# Worked mutants of a minibinder against an ESAT-6-like protein

The target is an ESAT-6-like protein from Paenibacillus; the sequence shown may be one domain of it.

Target sequence: MADKVTVSYQGLAQQADSIKRQKQEYDALMKKIVTTATTLNSIWEDAAAKEFEEKVKGMQKTFESFGQALDNIGIHMKNVSESYQELSKNIKTAQNKSF

Starting design: DDDDVRELRRLVRRVEAEDDDPDDPSGLAARLFEELVDSGSSDSLRILFSPQGRQLYALLRFLLRVRRWRKGGRPPPRALRADLPDFFRAFDSN

Co-folded model of the target and the binder:
Amino acid sequence: MADKVTVSYQGLAQQADSIKRQKQEYDALMKKIVTTATTLNSIWEDAAAKEFEEKVKGMQKTFESFGQALDNIGIHMKNVSESYQELSKNIKTAQNKSF
Amino acid sequence: DDDDVRELRRLVRRVEAEDDDPDDPSGLAARLFEELVDSGSSDSLRILFSPQGRQLYALLRFLLRVRRWRKGGRPPPRALRADLPDFFRAFDSN
């Protein structure tokens, strides 16, 4: 019994493009989260709100690491899609040489 | 994990039901997480449920509580303040 996951290289390319778009949305979200933390501190005027703002600002590396992981997933999907496209081309070539 | 995906979808639906402000980060974060889940790729789910992704999920949950109390016009409740140490502990346990 064949236990295969059938993967379309066009489907992978579409997912890679979607991840790239999601990375751009993620970058915009990071900026808005920092703004929200600052705004919250001004509204609450409370030590807890200040602690939240400081923590969010201290999470810069976490935000950057997650964004880089999204980029890497998109790059990986694109590379795999290109490898499958090359494999499909090689199968067509082998089929054309068969009689 | 199916239970994690189900819980995240439940959270996203709750965010969507509570109104949208295009600039509100809790709505934007919920949309991003929904897109990652809907992509269905194992790599997207792996990053979403990584330690960094779980930290961002915890942040989304906290932002929703903040948004609710801001819309109510009331000062933040004692319970919201009490949640901060547990919330930040989840972040520090990388």

Every structure here is modelled, and every rise, fall or null result in binding is a computational estimate, not a measurement.

## Leu80Met

Problem: Please excuse the basic question, but what does Leu80Met, in helix 5 of the starting design, do to affinity for the target?

Solution: It is predicted to reduce it, so the starting design remains the current lead. The binder's Leu80 packs against the target's Trp44. The model does not settle on a pose for the mutant, so what Met80 touches is unknown. Both side chains are greasy; one possible reason for the loss is that Met is the more flexible and pays more to be held still against the ring.

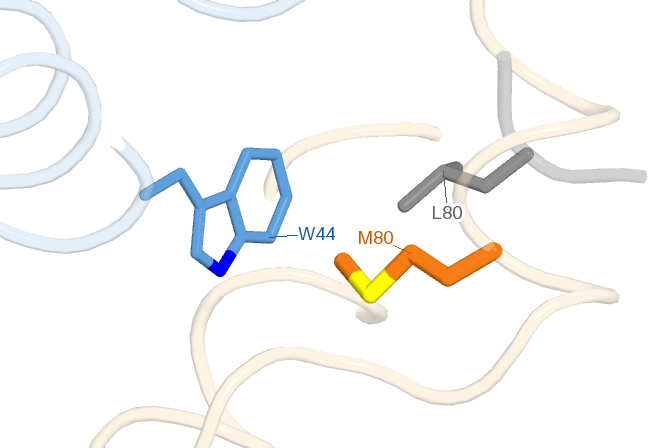
Close-up of Leu80Met beside the target's Trp44, with the old side chain gray, the new one orange and the target's residue blue. In every panel, a dashed line is a polar contact in that particular model; the discussion ignores those that don't recur across predictions.

## Phe62Trp and Phe88Met

Problem: Phe62Trp is in helix 4 and Phe88Met in helix 5. Should this pair of changes be avoided?

Solution: Yes, computed binding drops, and the lead is unchanged. In the lead, the binder's Phe62 packs on the target's Phe52, while Phe88 lies across the target's Glu51, Phe52 and Lys55. The mutant's own contacts cannot be read with any confidence. Met88 gives up an aromatic ring and brings no polar group to offer Glu51, which may be part of the cost. The two changes come together, so neither can be blamed alone.

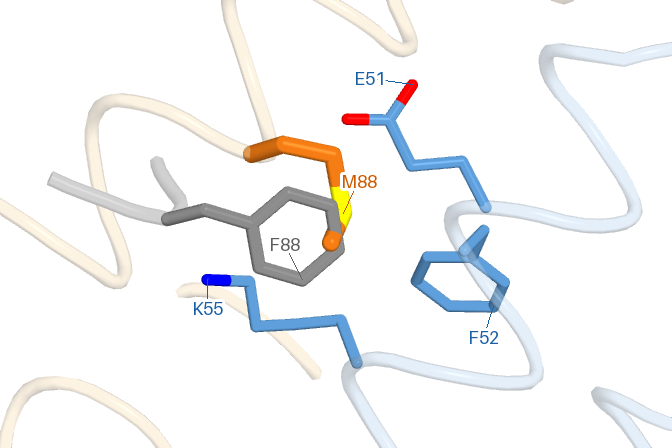
Close-up of Phe88Met with the target's Glu51, Phe52 and Lys55.

## Phe62Trp, Phe88Leu and Phe91Tyr

Problem: Phe62Trp returns, now with Phe88Leu and Phe91Tyr in helix 5. What happens to binding if we go with all three?

Solution: It is expected to get weaker, and the starting design stays in the lead. The binder's Phe62 and Phe88 have the contacts just described, and its Phe91 packs on the target's Lys55 and Met59. Once again the prediction gives no dependable picture of the altered interface. Tyr91 keeps its ring but adds a hydroxyl, which may sit less comfortably beside greasy Met59. With three changes at once, that remains only a suggestion.

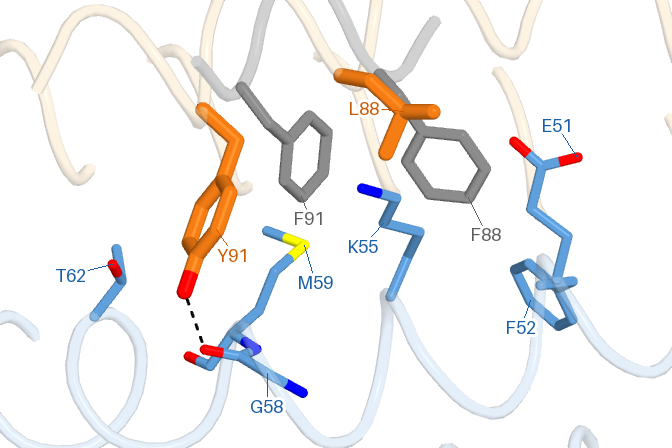
Close-up of Phe91Tyr and Phe88Leu with the target's Glu51, Phe52, Lys55, Gly58, Met59 and Thr62.

## Glu35Leu and Leu80Met

Problem: Leu80Met is tried again, this time with Glu35Leu in helix 2. Does the pair weaken the interaction between the binder and the target?

Solution: Yes, the modelled interaction weakens, and the lead holds. The binder's Glu35 packs on the target's Gln22, and its backbone hydrogen-bonds to the same residue. Its negative charge also sits near the target's Glu25, a like charge, so replacing it with neutral Leu could look attractive. No such benefit shows. Leu80Met is already predicted to hurt by itself, however, so this mutant cannot tell us whether Glu35Leu helps, hurts or does nothing. The uncertain pose adds no clue.

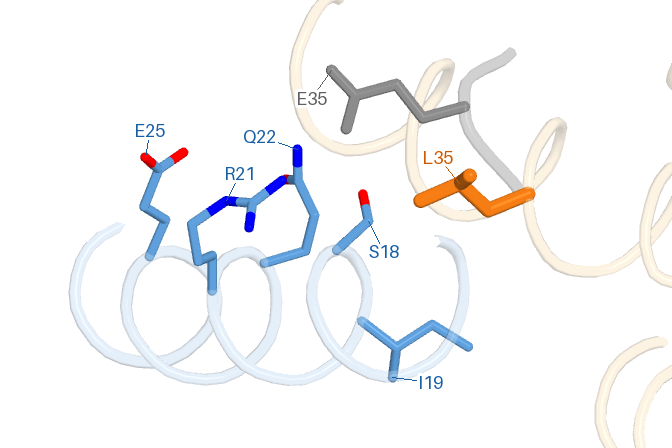
Close-up of Glu35Leu with the target's Ser18, Ile19, Arg21, Gln22 and Glu25.

## Ser44Phe and Phe88Ile

Problem: Ser44Phe is in helix 3 and Phe88Ile in helix 5. May I ask you to tell me whether this variant binds the target less or more avidly than the current lead?

Solution: Less avidly, according to the prediction; the lead does not move. The binder's Ser44 is small and only grazes the target's Ile19 and Ile73, whereas Phe88 makes broad contact with Glu51, Phe52 and Lys55. A greasy residue at 44 has greasy neighbours to meet, but Phe is a large step up from Ser and may be too bulky for the space. Phe88Ile could equally be the cause, and the mutant's contacts are too uncertain to decide.

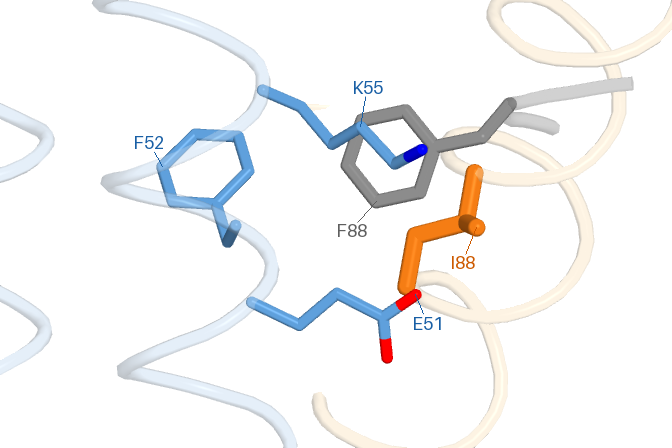
Close-up of Phe88Ile with the target's Glu51, Phe52 and Lys55.

## Gln55Asn, Leu80Lys and Asp92Gly

Problem: Gln55Asn is in helix 4, and Leu80Lys and Asp92Gly are in helix 5. Up, down, or flat: binding after these three changes?

Solution: Down, by the model's estimate, leaving the lead as it was. The binder's Gln55 has only slight contact with the target's Thr62. The other two have more to lose: Leu80 packs on Trp44, and Asp92 forms a salt bridge with the target's Lys55. Gly has no side chain with which to keep that bridge, a likely cost. The shares of the three changes cannot be separated, and no reliable pose shows what replaces the old contacts.

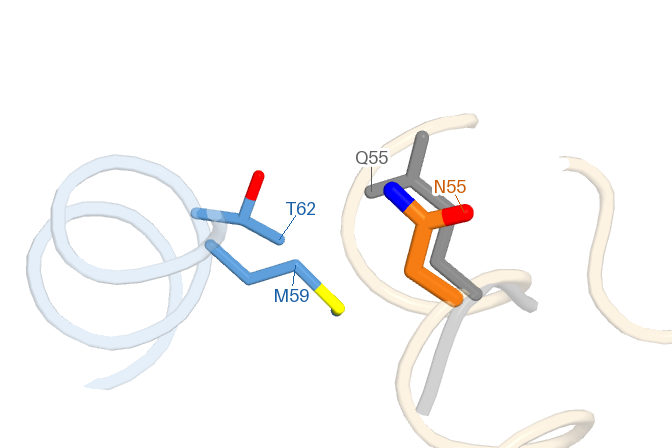
Close-up of Gln55Asn, the variant laid onto the earlier design's pose, with the target's Met59 and Thr62.

## Leu32Met

Problem: Please excuse another basic question, but what does Leu32Met, in helix 2, do to affinity for the target?

Solution: It is predicted to leave it alone, and the lead stays as it is. The binder's Leu32 packs on the target's Gln22 and Tyr26. This time the mutant's contacts are readable: Met32 keeps Tyr26, lets go of Gln22 and picks up Phe66. One greasy side chain replaces another and exchanges one neighbour for another, which may be why the estimate hardly moves.

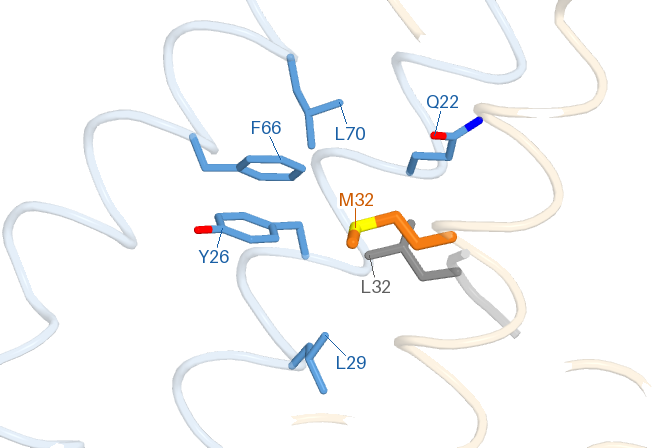
Close-up of Leu32Met with the target's Gln22, Tyr26, Leu29, Phe66 and Leu70.

## Pro22Glu, Gln52Met and Leu63Met

Problem: Pro22Glu is in a loop, and Gln52Met and Leu63Met are in helix 4. Should this set be avoided?

Solution: Yes, binding is predicted to drop, and the lead carries on unaltered. The binder's Pro22 has little more than a passing contact with the target's Lys32, Gln52 packs on Thr62, and Leu63 packs on Ile33. Glu22 would put a negative charge near a positive Lys, which sounds favourable, yet the set as a whole loses. Gln52Met removes a polar group beside Thr62, one possible cost among several. The model offers no trustworthy contacts to choose between them.

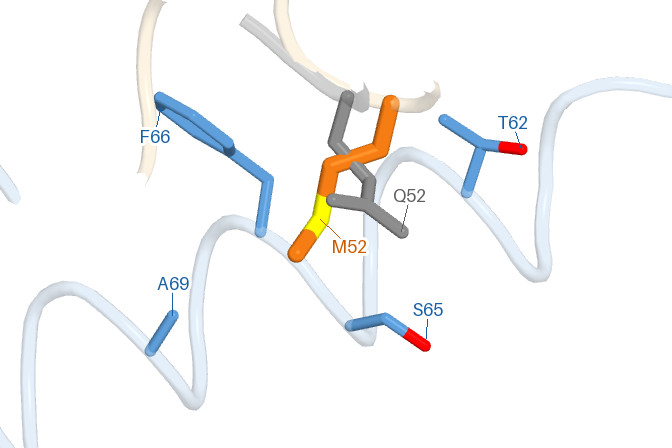
Close-up of Gln52Met with the target's Thr62, Ser65, Phe66 and Ala69.

## Leu59His

Problem: Leu59His is a single change in helix 4. What happens to binding if we go with it?

Solution: It is expected to get weaker, so the current lead survives. The binder's Leu59 packs on three greasy target residues: Ile33, Phe52 and Phe63. His is polar, and burying it among such neighbours probably costs more than it returns. Here the change stands alone, so the predicted loss belongs to it, although the mutant's pose is too unsure to show how the contacts shift.

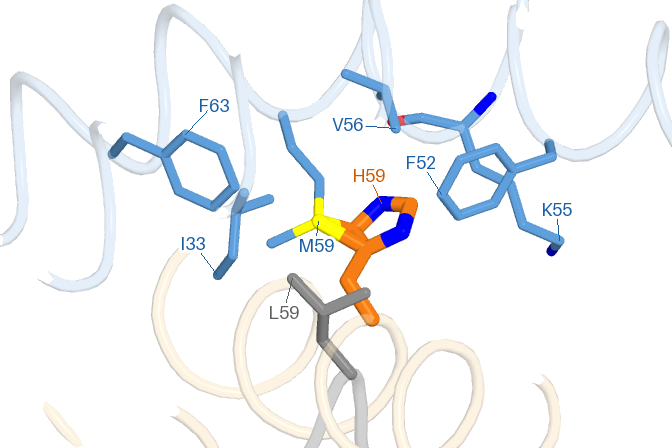
Close-up of Leu59His with the target's Ile33, Phe52, Lys55, Val56, Met59 and Phe63.

## Pro22His, Phe62Leu and Arg70Lys

Problem: Pro22His is in a loop, and Phe62Leu and Arg70Lys are in helix 4. Do these changes weaken the interaction between the binder and the target?

Solution: Yes, the computed interaction weakens, and the lead is kept. The binder's Pro22 scarcely meets the target's Lys32, and Arg70 has no lasting contact with the target at all. Phe62, by contrast, packs on the target's Phe52. Leu62 would lose that pairing of aromatic rings, which makes it a reasonable suspect. It is not proven, because the three changes arrive together and the mutant's interface is poorly defined.

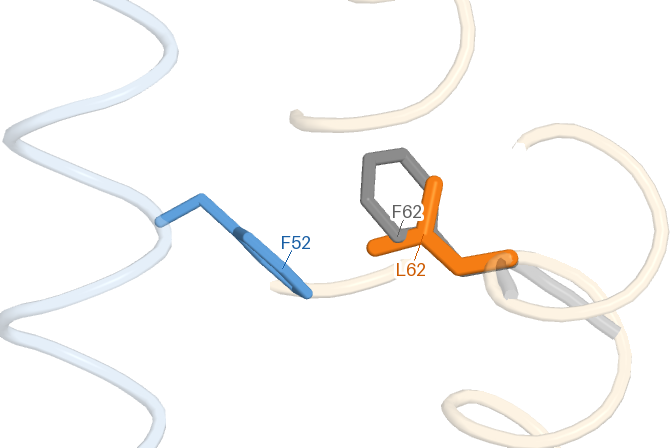
Close-up of Phe62Leu with the target's Phe52.

## Glu35Asp, Asp43Asn and Arg81Val

Problem: Glu35Asp is in helix 2, Asp43Asn in helix 3 and Arg81Val in helix 5. May I ask whether this variant binds the target less or more avidly than the current lead?

Solution: Less avidly, on the model's reckoning, and the lead does not change. The binder's Glu35 meets the target's Gln22, Asp43 packs on Ile73, and Arg81 forms a salt bridge with Asp46. Val81 carries no charge, so that bridge cannot survive. Whether its loss matters is a separate question, which this mixture leaves open, as does the lack of a dependable pose.

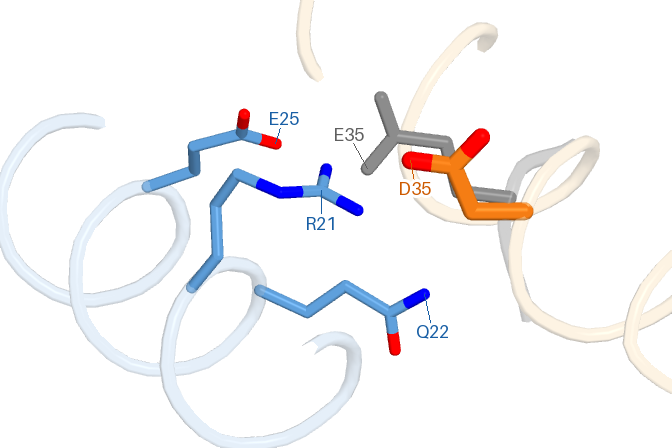
Close-up of Glu35Asp, the variant laid onto the earlier design's pose, with the target's Arg21, Gln22 and Glu25.

## Ala29Leu

Problem: Ala29Leu is a single change in helix 2. Up, down, or flat: binding after it?

Solution: Up, by prediction, and the mutant becomes the current lead. The binder's Ala29 already packs on the target's Leu29, and the new Leu29 keeps that partner. Its larger greasy side chain can probably cover more of the same greasy surface. Nearby binder residues adjust too: Leu28 turns from the target's Lys32 to its Leu29, Leu32 exchanges Gln22 for Leu70, and Glu35 gives up packing on Gln22 but gains a hydrogen bond to Ser18.

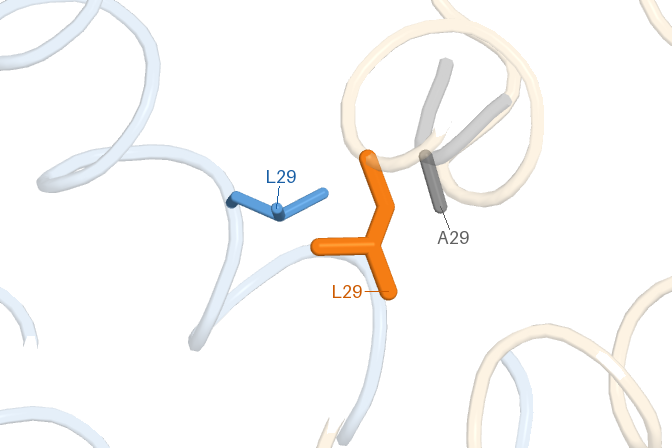
Close-up of Ala29Leu with the target's Leu29.

## Arg81Ala

Problem: The lead now carries Leu29. What does Arg81Ala, in helix 5, do to its affinity for the target?

Solution: It is predicted to leave it alone, and the lead keeps Arg81. In that lead, the binder's Arg81 touches the target's Trp44, Asp46 and Ala48 and forms a salt bridge with Asp46. Ala81 retains only the packing on Trp44. Losing a salt bridge for no predicted penalty may seem odd, but charged groups must shed water to pair, and that price can cancel much of the gain.

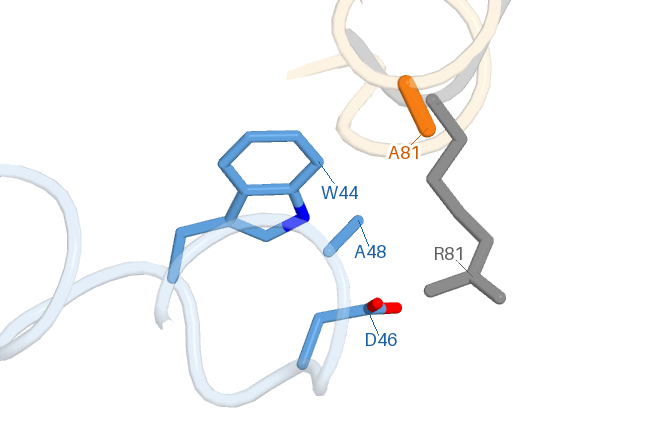
Close-up of Arg81Ala with the target's Trp44, Asp46 and Ala48.

## Leu32Ile and Ile47Ala

Problem: Leu32Ile is in helix 2 and Ile47Ala in helix 3. Should the pair be avoided?

Solution: No, it is predicted to boost binding, and the mutant takes over as the current lead. The binder's Ile32 keeps the target's Tyr26 and Leu70 and adds Gln22. Ile47 packs on Phe66, Ala69 and Ile73, while the much smaller Ala47 only skims them. Elsewhere, the binder's Leu56 gains Thr62 and Phe87 gains Lys55, but Asp23 loses its salt bridge with Lys32, Leu59 loses Phe63 and Arg81 loses Ala48. This tally does not explain the improvement, and neither change can claim it alone.

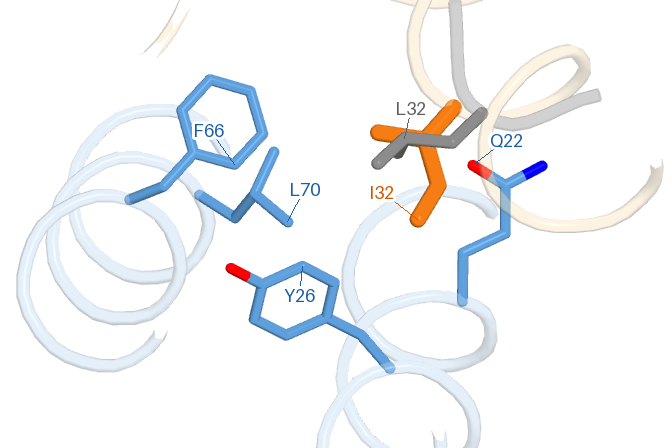
Close-up of Leu32Ile with the target's Gln22, Tyr26, Phe66 and Leu70.

## Ala47Tyr and Val66Tyr

Problem: Position 47 in helix 3 changes again, now from Ala to Tyr, together with Val66Tyr in helix 4. What happens to binding if we go with both?

Solution: It is expected to get weaker, and the lead keeps Ala47 and Val66. The contacts alone would suggest otherwise. The binder's Tyr47 packs on the target's Ala69, and Tyr66 packs on Thr36 and Leu40, where the smaller residues had only light contact. Ile32, Ser39 and Pro76 each gain a target neighbour as well, and the one listed loss is Trp69 from Leu40. Perhaps fitting two bulky rings carries a strain that a list of contacts does not show.

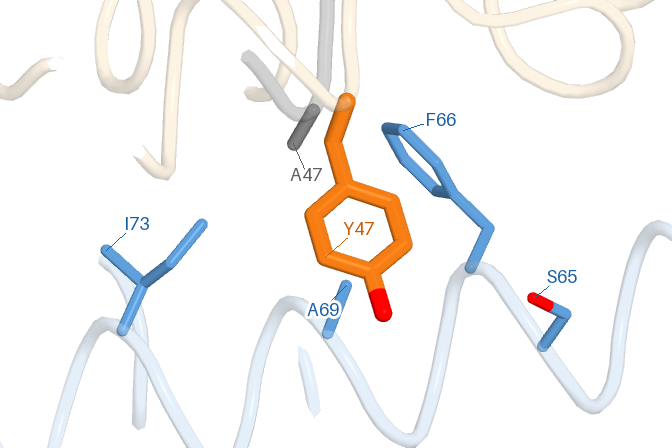
Close-up of Ala47Tyr with the target's Ser65, Phe66, Ala69 and Ile73.

## Phe91Val

Problem: Phe91Val is a single change in helix 5. Does it weaken the interaction between the binder and the target?

Solution: No, the modelled interaction tightens, and this mutant becomes the current lead. The binder's Phe91 packs on the target's Lys55 and Met59; Val91 keeps only Met59. In exchange, the neighbouring Asp92 of the binder now forms a salt bridge with Lys55. A likely reading is that the smaller side chain leaves Lys55 freer to pair with that opposite charge.

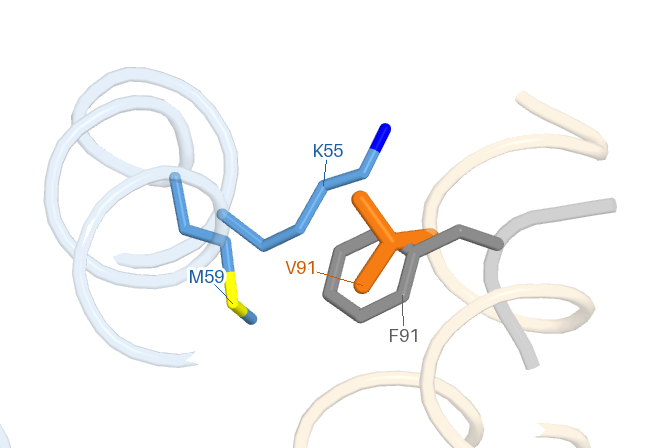
Close-up of Phe91Val with the target's Lys55 and Met59.

## Leu28Gln

Problem: Leu28Gln is a single change in helix 2. May I ask whether the variant binds the target less or more avidly than the current lead?

Solution: Equally avidly, as far as the prediction can tell, so the lead keeps Leu28. That Leu packs on the target's Glu25, Leu29 and Lys32. Gln28 holds on to Leu29 and makes a hydrogen bond to Lys32. Elsewhere the binder's Asp23 gains a backbone hydrogen bond to Lys32, while Arg31 loses its salt bridge with Glu25. A polar contact gained for greasy packing lost may roughly balance out.

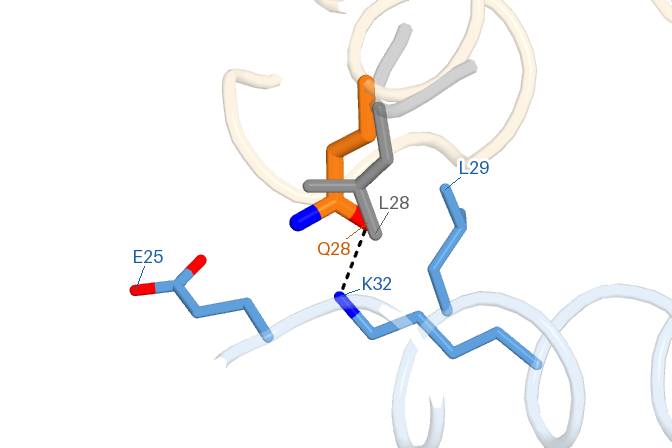
Close-up of Leu28Gln with the target's Glu25, Leu29 and Lys32.

## Leu28Gln, Ser44Ile and Phe88Lys

Problem: Leu28Gln returns with Ser44Ile in helix 3 and Phe88Lys in helix 5. Up, down, or flat: binding after all three?

Solution: Up, by the model's estimate, and the mutant becomes the current lead. Gln28 again packs on the target's Leu29 and hydrogen-bonds to Lys32. The binder's Ile44 packs on Ile19 and Ile73, where Ser44 made only slight contact with Ile73 and Met77. Lys88 gives up Phe52 but keeps Lys55 and forms a salt bridge with Glu51, its opposite charge. Since Leu28Gln is flat when tried alone, the gain probably needs Ser44Ile, Phe88Lys or both; nothing here separates them.

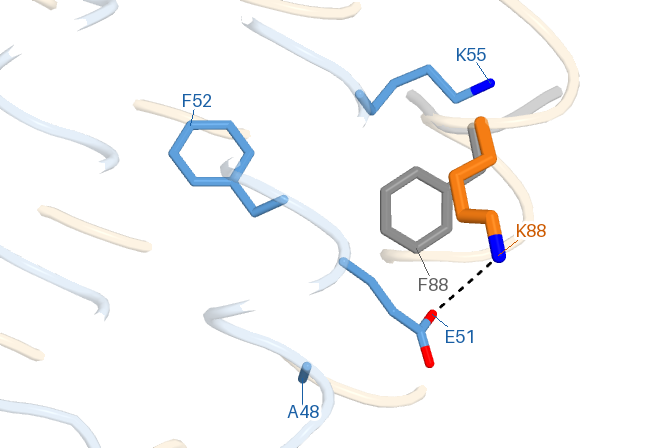
Close-up of Phe88Lys with the target's Ala48, Glu51, Phe52 and Lys55.

## Lys88Asn

Problem: Position 88 in helix 5 changes once more, from Lys to Asn. What does Lys88Asn do to affinity for the target?

Solution: It is predicted to leave it alone, and the lead retains Lys88. The binder's Lys88 has a salt bridge with the target's Glu51 and packs on Lys55. Asn88 keeps the packing and replaces the salt bridge with a hydrogen bond to Glu51. A polar partner for Glu51 is present either way, which may be why the estimate holds steady. Nearby, the binder's Leu80 gains Ala49 and Phe87 loses Met59.

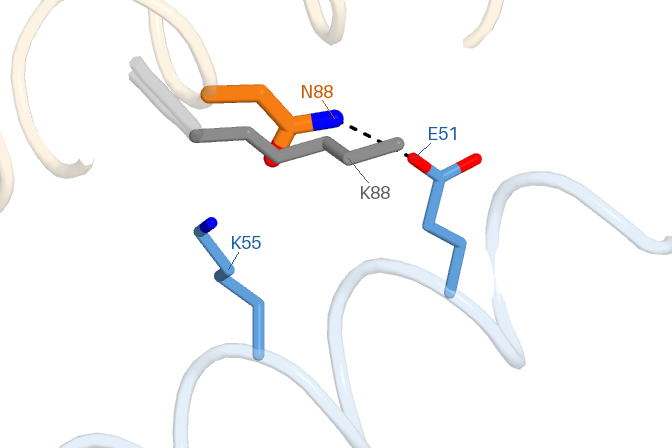
Close-up of Lys88Asn with the target's Glu51 and Lys55.

## The final design

The last lead is the best of the series, and it is predicted to bind far better than the starting design. It carries seven changes: Leu28Gln, Ala29Leu, Leu32Ile, Ser44Ile, Ile47Ala, Phe88Lys and Phe91Val.

Final design: DDDDVRELRRLVRRVEAEDDDPDDPSGQLARIFEELVDSGSSDILRALFSPQGRQLYALLRFLLRVRRWRKGGRPPPRALRADLPDFKRAVDSN

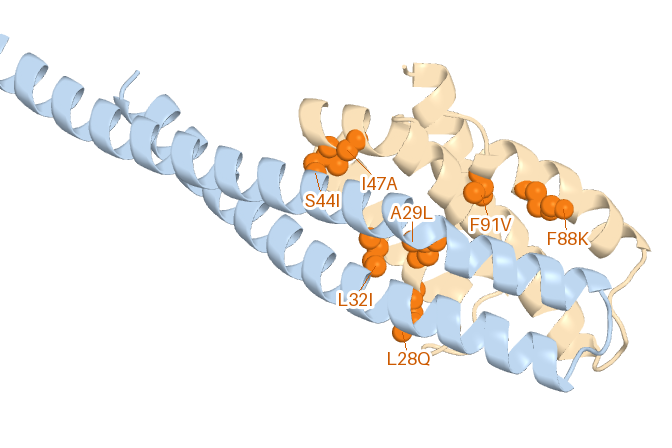
The whole final complex, with the target pale blue, the binder pale orange and the side chains that differ from the start shown as orange spheres.

## What this target wants from a binder

The predictions favor a greasy core with polar contacts placed around it. In the binder's helix 4, Leu56, Leu59, Phe62 and Leu63 pack on target residues that include Tyr26, Ile33, Phe52 and Phe63. Position 59 should stay greasy, since His alone is predicted to hurt. Phe62 also looks worth keeping, though its replacements by Trp and Leu were only tested alongside other changes.

In helix 2, position 29 favors Leu over Ala against the target's Leu29, the clearest gain from filling space. Position 32 accepts Leu, Met or Ile, and position 28 accepts Leu or Gln. In helix 3, Ile44 belongs to a winning set and Phe44 to a losing one, which hints at a greasy side chain of moderate size. Position 47 seems to tolerate a small Ala, and Tyr there is doubtful; both were tested in company.

In helix 5, Leu80 suits the target's Trp44, and even Met is predicted to be worse. Position 88 does well with a polar partner for Glu51, either Lys or Asn, while Met, Leu and Ile all appear in losing sets. Val is favored over Phe at 91, where it accompanies a salt bridge between the binder's Asp92 and the target's Lys55. The salt bridge from Arg81 to Asp46 seems dispensable.

What to avoid, then, is a polar group buried in the greasy core, a bulky ring added merely to collect contacts, and the assumption that every salt bridge pays. More contacts did not always mean stronger predicted binding.